Engineer: The target is a DNA-binding protein from Campylobacterota, possibly just one domain of it.

Target sequence: MENAKPINPKKEKDATRLTTSKLAAQLEMKTNELNKKLVLLGYLEKKNKNFYLTQEGKKAGGTTKSTGTRAYVLWDASMLEKLKEPMA

Starting minibinder: NEMLRALSQASAEEFDDFFDYNTQRLDNLLDGSDEPVTPSDIEEIMRDVGIAMRVLRRRGMFRILRKYIRLYRRLRRVLRRLQ

Predicted structure:
């Protein structure tokens, strides 16, 4: 820990991004259950055997990280609060 | 190879995220319900994991490599069941 703690919200936000599996774990859900919920909310779309981030998902807190030819989604930690509410 | 170049510069955190991504790829296939899983689906993941393992070994990141080896072994078991 360099300083007591950072006060920069941008750096703190970037440091708390979560993969879908880590997000699911904190919500006490299976990753597949969370993926289905994210599709229902319009934040992901399923194409064949893969999930892709939608424009609404980007607005909600998702971002795409590239590893060469593969891309995966990282979610802002604020998604935890948005997703803890039960769906109607 | 674009993935090899990207992973050669990756941090430990990025390898952890990429590990989670590939684990999720497998879990989504196995729990994906309506679509049949093919050997090609598994082999695609194994190729990506294998590239990561090669880079991790070359860079001496052996604790992370051990995680990837376990995932690779899991992928092989699934592939065997499909054949």

Analyst: All structures and effects on binding here are a model's predictions, presumably sensible, but not measurements.

Engineer: The first variant is p.Thr23Gly, in the binder's second helix. Thr23 has no lasting contact with the target. What happens?

Analyst: It is superior by the score and becomes the reference. Gly23 makes no steady contact either, but binder Gln24 now packs against and hydrogen-bonds to target Ser21, while a few contacts elsewhere disappear. Glycine may let its neighbour settle differently.

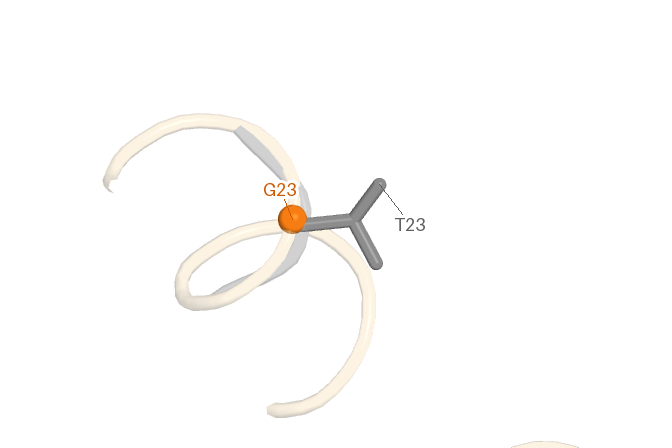
Close-up of p.Thr23Gly, with the old side chain gray and the new orange; target residues, blue in these views, are too distant to appear. Throughout, dashed lines are the polar contacts of just the one model drawn; the text follows the consensus of the predictions, so the two can differ.

Engineer: What about p.Asp31His with p.Asp41Tyr? Asp31 hydrogen-bonds to target Asn32, and Asp41, in the third helix, forms a salt bridge with target Lys49.

Analyst: The score is essentially unchanged, so the reference stays. Both new rings rest against the same partners without the polar bonds. Those bonds seem dispensable, unless the edits offset each other.

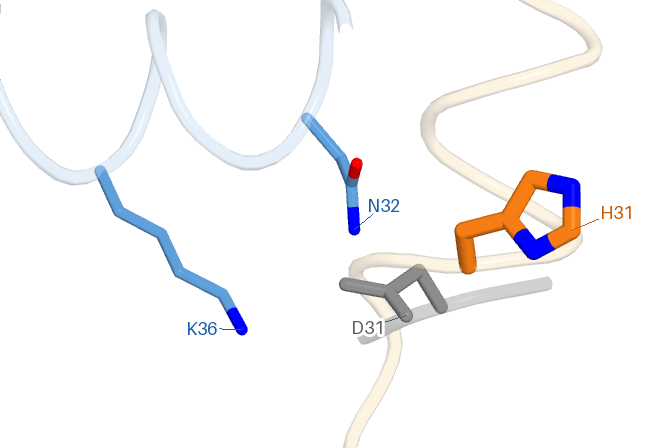
Close-up of p.Asp31His with target Asn32 and Lys36.

Engineer: And p.Tyr21Glu with p.Asp41Glu? Tyr21, in the second helix, lies against target Arg70 and Tyr72, while Asp41 pairs with target Lys49.

Analyst: That variant is inferior by the score. Glu41 keeps its salt bridge and Glu21 forms one with Arg70, but binder Asp48 loses its own to that arginine. Glu21 may compete for it while offering less packing surface, though neither edit is isolated.

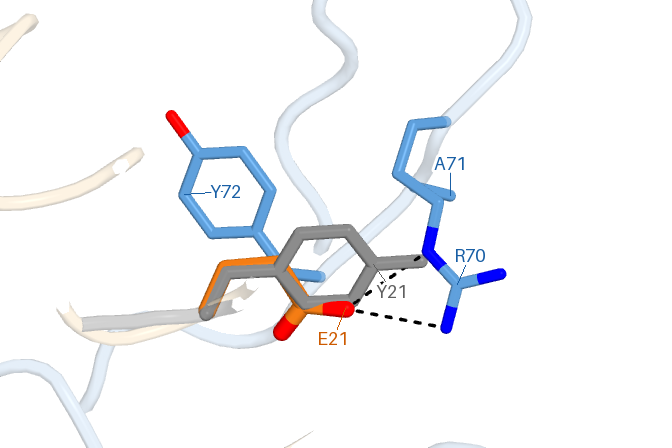
Close-up of p.Tyr21Glu with target Arg70, Ala71 and Tyr72.

Engineer: How does p.Asp48Gln fare? Asp48, in the third helix, packs against target Arg70 and pairs with its charge.

Analyst: By the score, it is far inferior. Neutral Gln48 only grazes Arg70, and the binder's first helix loses contacts from Met3 to target Arg70 and from Leu7 to target Thr67. The acid probably holds the arginine where other residues can pack around it.

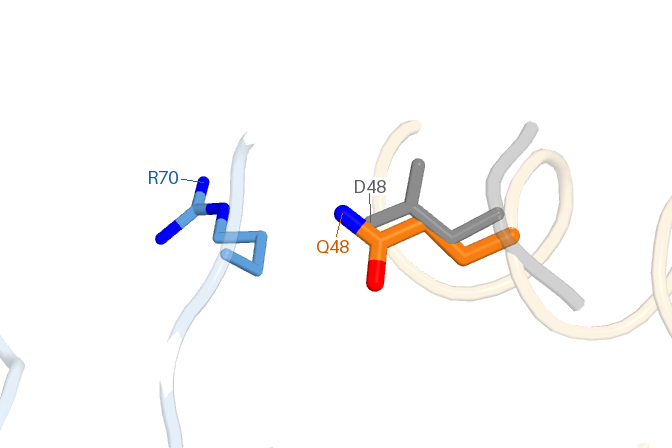
Close-up of p.Asp48Gln with target Arg70.

Engineer: Consider p.Phe18Thr, in the second helix, where Phe18 rests on target Thr67.

Analyst: It comes out inferior by the score. Thr18 scarcely reaches target Thr67 and Tyr72, so a short, polar side chain probably leaves this space underfilled.

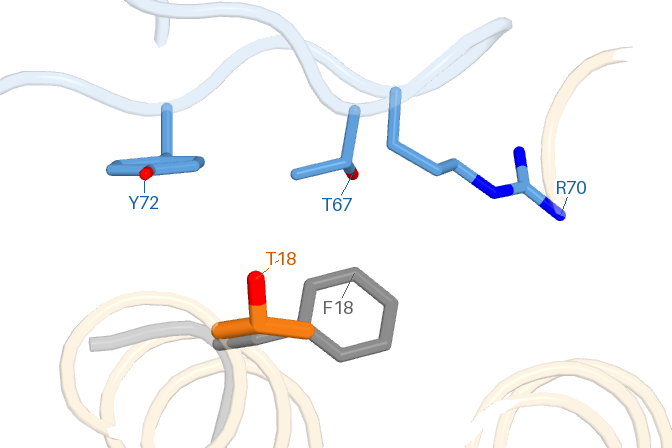
Close-up of p.Phe18Thr with target Thr67, Arg70 and Tyr72.

Engineer: Leu7, in the first helix, also packs against target Thr67. What does p.Leu7Arg do?

Analyst: The result is far inferior by the score. Arg7 finds no steady partner, and binder Met3 comes away from target Arg70. A long, positive side chain likely suits neither this nonpolar contact nor a target surface already rich in basic residues.

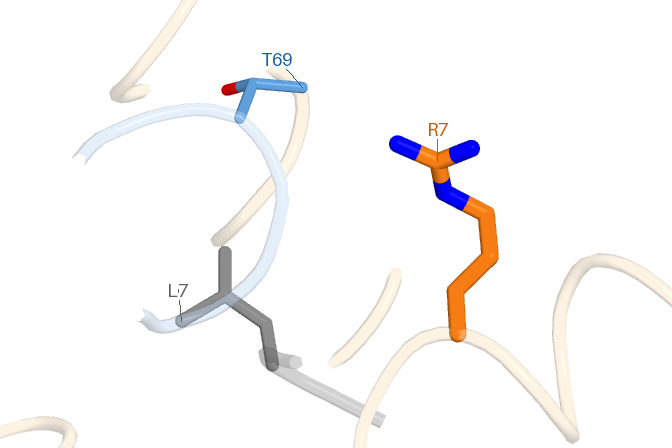
Close-up of p.Leu7Arg with target Thr69, the old binder laid onto the new pose.

Engineer: What of p.Phe18Met with p.Arg25Gln? Phe18 touches target Thr67, and Arg25, in the same helix, sits near the like charge of target Arg70.

Analyst: Together they are far inferior by the score. Met18 packs against target Thr67 and Tyr72, and Gln25 hydrogen-bonds to target Asn50. However, the binder loses hydrogen bonds from Asp20 to target Thr19 and from Gln24 to target Ser21, along with Met3's contact. Removing an apparent repulsion guarantees nothing, though the blame cannot be divided between these edits.

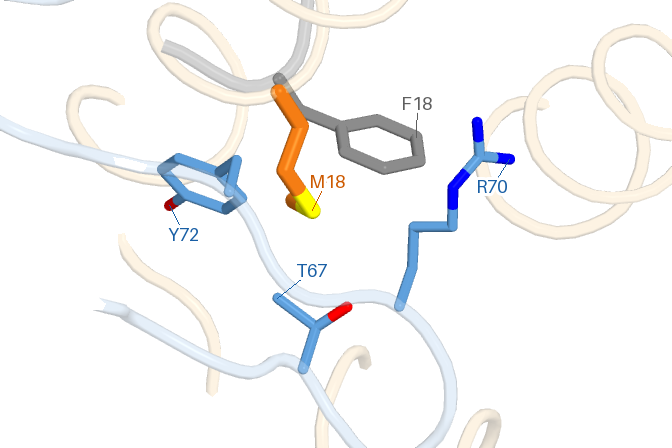
Close-up of p.Phe18Met with target Thr67, Arg70 and Tyr72.

Engineer: And p.Ala6Asn with p.Asp31Glu? Ala6, in the first helix, touches target Thr67, and Asp31 hydrogen-bonds to target Asn32.

Analyst: This pair is inferior by the score. Asn6 still meets Thr67, but binder Leu7 no longer does, and Glu31 merely brushes Asn32. Since the Asp31 bond was lost earlier without evident cost, crowding by Asn6 is plausible but unproven.

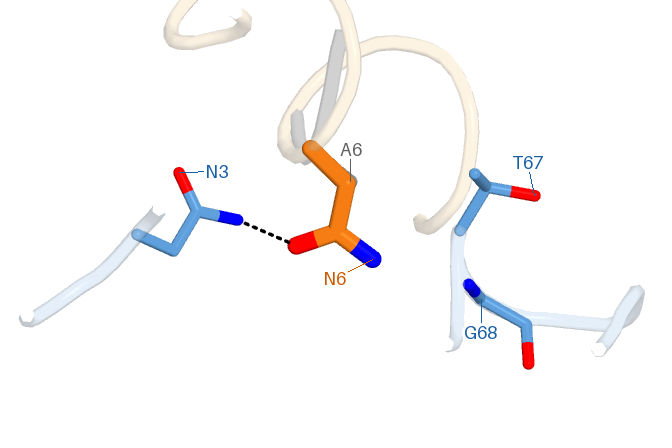
Close-up of p.Ala6Asn with target Asn3, Thr67 and Gly68.

Engineer: Take p.Asn28Thr, in the second helix. Asn28 hydrogen-bonds to target Asn35 and packs against target Phe51.

Analyst: It is level with the reference by the score and is not kept. Thr28 retains the Phe51 contact without the hydrogen bond, suggesting that bond contributes little.

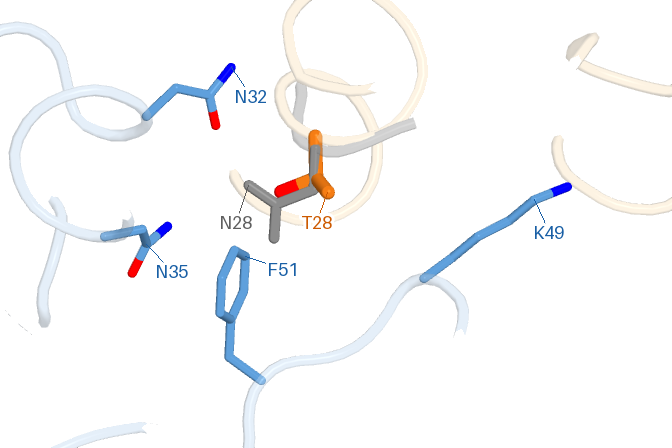
Close-up of p.Asn28Thr with target Asn32, Asn35, Lys49 and Phe51.

Engineer: How about p.Phe18Leu, again replacing the ring on target Thr67?

Analyst: By the score, it is inferior. Leu18 reaches target Thr67 and Tyr72, but binder Tyr21 loses its packing on target Arg70. Hydrophobicity alone seems insufficient; phenylalanine's size and flat shape may support the surrounding cluster.

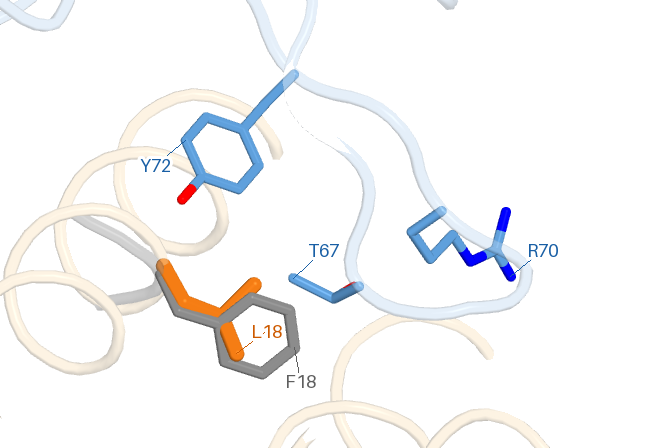
Close-up of p.Phe18Leu with target Thr67, Arg70 and Tyr72.

Engineer: What does p.Gln24Glu do? Gln24 touches target Thr20, Ser21 and Thr31, hydrogen-bonding to Ser21's side chain and backbone.

Analyst: It proves superior by the score and is the new reference. Glu24 keeps those contacts and adds a hydrogen bond to the backbone of Thr20. Thr20 and Ser21 begin a target helix, where free backbone NH groups and a partial positive charge would plausibly welcome a carboxylate.

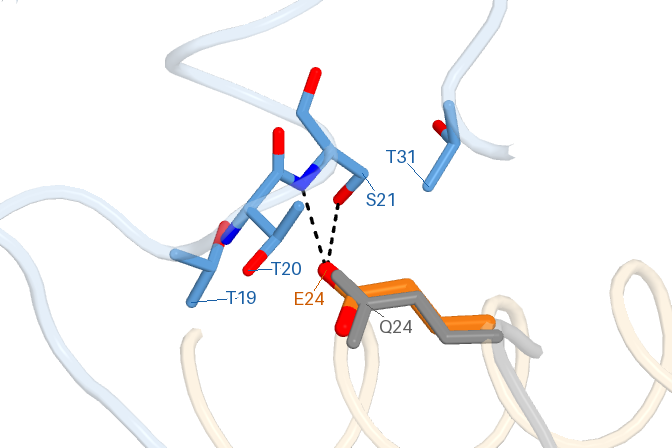
Close-up of p.Gln24Glu with target Thr19, Thr20, Ser21 and Thr31.

Engineer: And p.Tyr21Phe, where the tyrosine lies against target Arg70 and Tyr72?

Analyst: The score hardly moves, and Tyr21 stays. Phe21 makes the same contacts, so the hydroxyl appears unnecessary.

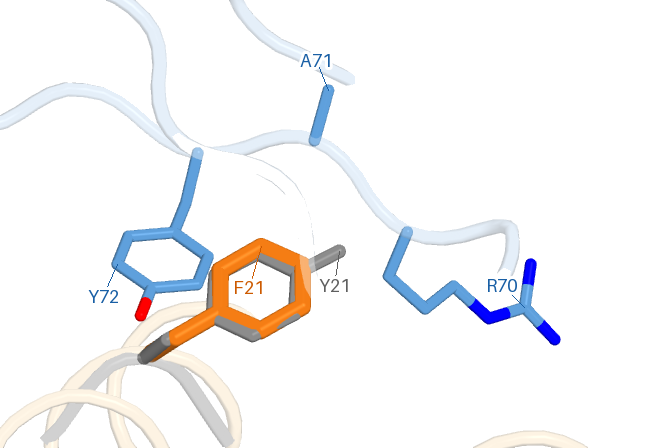
Close-up of p.Tyr21Phe with target Arg70, Ala71 and Tyr72.

Engineer: Suppose p.Tyr21Phe comes with p.Glu24Gln. Tyr21 has those same partners, and Glu24 hydrogen-bonds to target Thr20 and Ser21.

Analyst: That combination is inferior by the score. Phe21 keeps its packing and was harmless alone, which points to the edit at 24. Gln24 packs less against Thr20 yet hydrogen-bonds to the same groups, so glutamate's advantage probably lies in its charge.

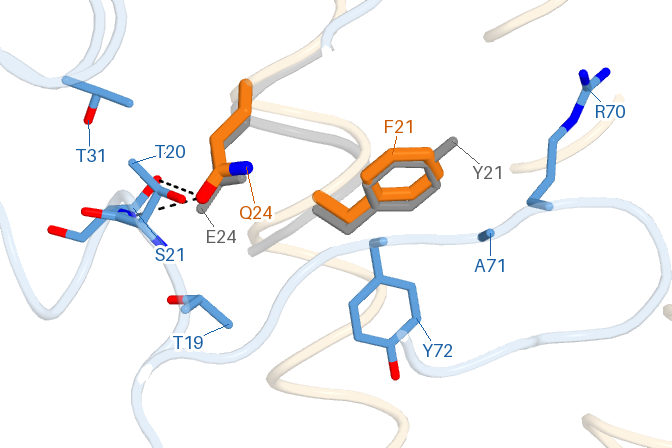
Close-up of p.Glu24Gln and p.Tyr21Phe with target Thr19, Thr20, Ser21, Thr31, Arg70, Ala71 and Tyr72.

Engineer: What about p.Asp17His with p.Asn28Asp, both in the second helix? Asp17 touches target Thr19, Tyr72 and Leu74. Asn28 now hydrogen-bonds to target Lys49's backbone and rests on target Phe51.

Analyst: The variant is superior by the score, and both edits enter the reference. His17 meets the same partners, and its ring may suit that largely nonpolar patch better than an acid. Asp28 keeps Phe51 and trades the hydrogen bond for a salt bridge with target Lys46. Either edit, or both, could be responsible.

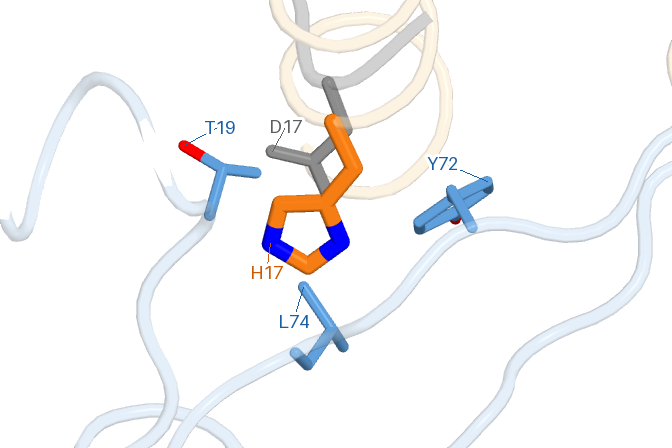
Close-up of p.Asp17His with target Thr19, Tyr72 and Leu74.

Engineer: And p.Asp27Gln with p.Thr38Val? Asp27, in the second helix, has a backbone hydrogen bond with target Asn32. Thr38, in a loop, has no steady target contact.

Analyst: The score shows no real difference, so neither is kept. Gln27 only skims target Thr31 and Asn32, and Val38 stays out of contact. Both positions look peripheral.

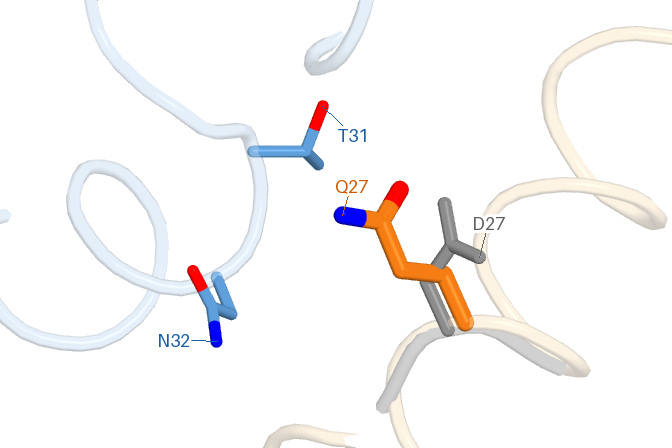
Close-up of p.Asp27Gln with target Thr31 and Asn32.

Engineer: How does p.Tyr21Phe fare on this reference, with Tyr21 still against target Arg70 and Tyr72?

Analyst: Again it ties by the score, and Tyr21 remains. Phe21 preserves both contacts, consistent with the ring doing the work.

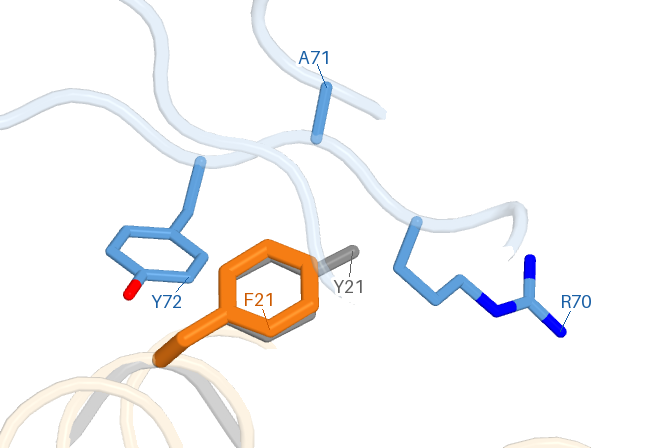
Close-up of p.Tyr21Phe with target Arg70, Ala71 and Tyr72.

Engineer: And p.Tyr21Leu, at that same contact with target Arg70 and Tyr72?

Analyst: Leucine is inferior by the score. It touches both residues, and binder Met3 and Phe18 even gain contacts, so contacts alone don't explain the drop. A flat aromatic face probably fits against arginine and tyrosine better than a branched chain.

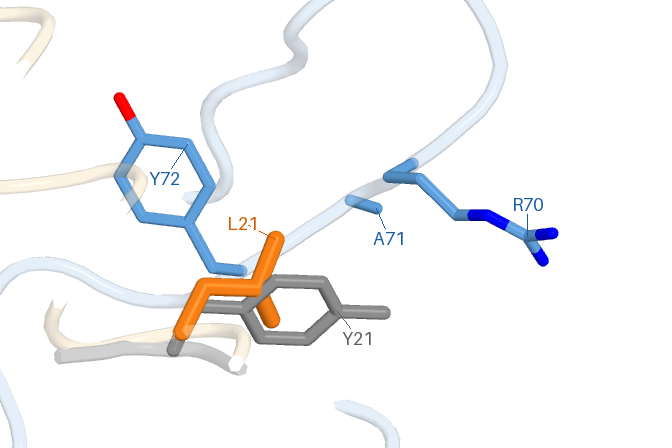
Close-up of p.Tyr21Leu with target Arg70, Ala71 and Tyr72.

Engineer: Which design is best overall?

Analyst: The one carrying p.Asp17His, p.Thr23Gly, p.Gln24Glu and p.Asn28Asp. It is far superior to the start by the score, and its interface is predicted with confidence.

Its sequence is: NEMLRALSQASAEEFDHFFDYNGERLDDLLDGSDEPVTPSDIEEIMRDVGIAMRVLRRRGMFRILRKYIRLYRRLRRVLRRLQ

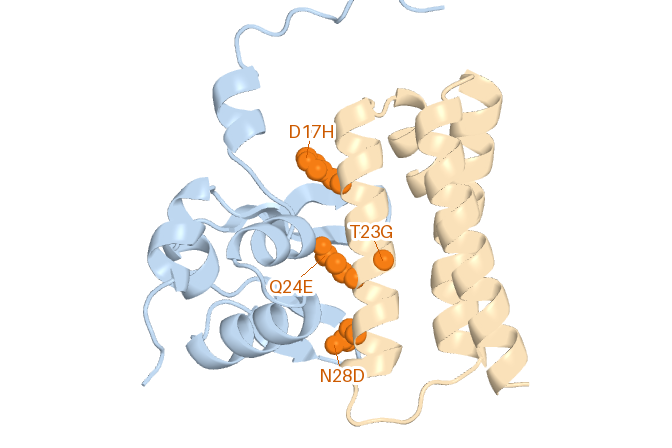
The whole final complex, with the target pale blue, the binder pale orange and side chains that differ from the start as orange spheres.

Engineer: What does this target want from a binder?

Analyst: The predictions favor a packed cluster around target Thr67, Arg70 and Tyr72, supported by well-placed acids. On the binder, that means leucine at 7, phenylalanine at 18, tyrosine or phenylalanine at 21, and aspartate at 48 to hold the arginine. They also favor glutamate at 24 against target Thr20 and Ser21, with glycine beside it at 23. His17 on the nonpolar patch and Asp28 near target Lys46 are supported only as a pair. Positions 27, 31, 38 and 41 look more tolerant, on the evidence of paired edits.

They argue against arginine at 7, smaller nonaromatic residues at 18 or 21, and neutral amides at 24 or 48. Added contacts alone do not promise stronger predicted binding, especially if the packing around target Arg70 is disturbed.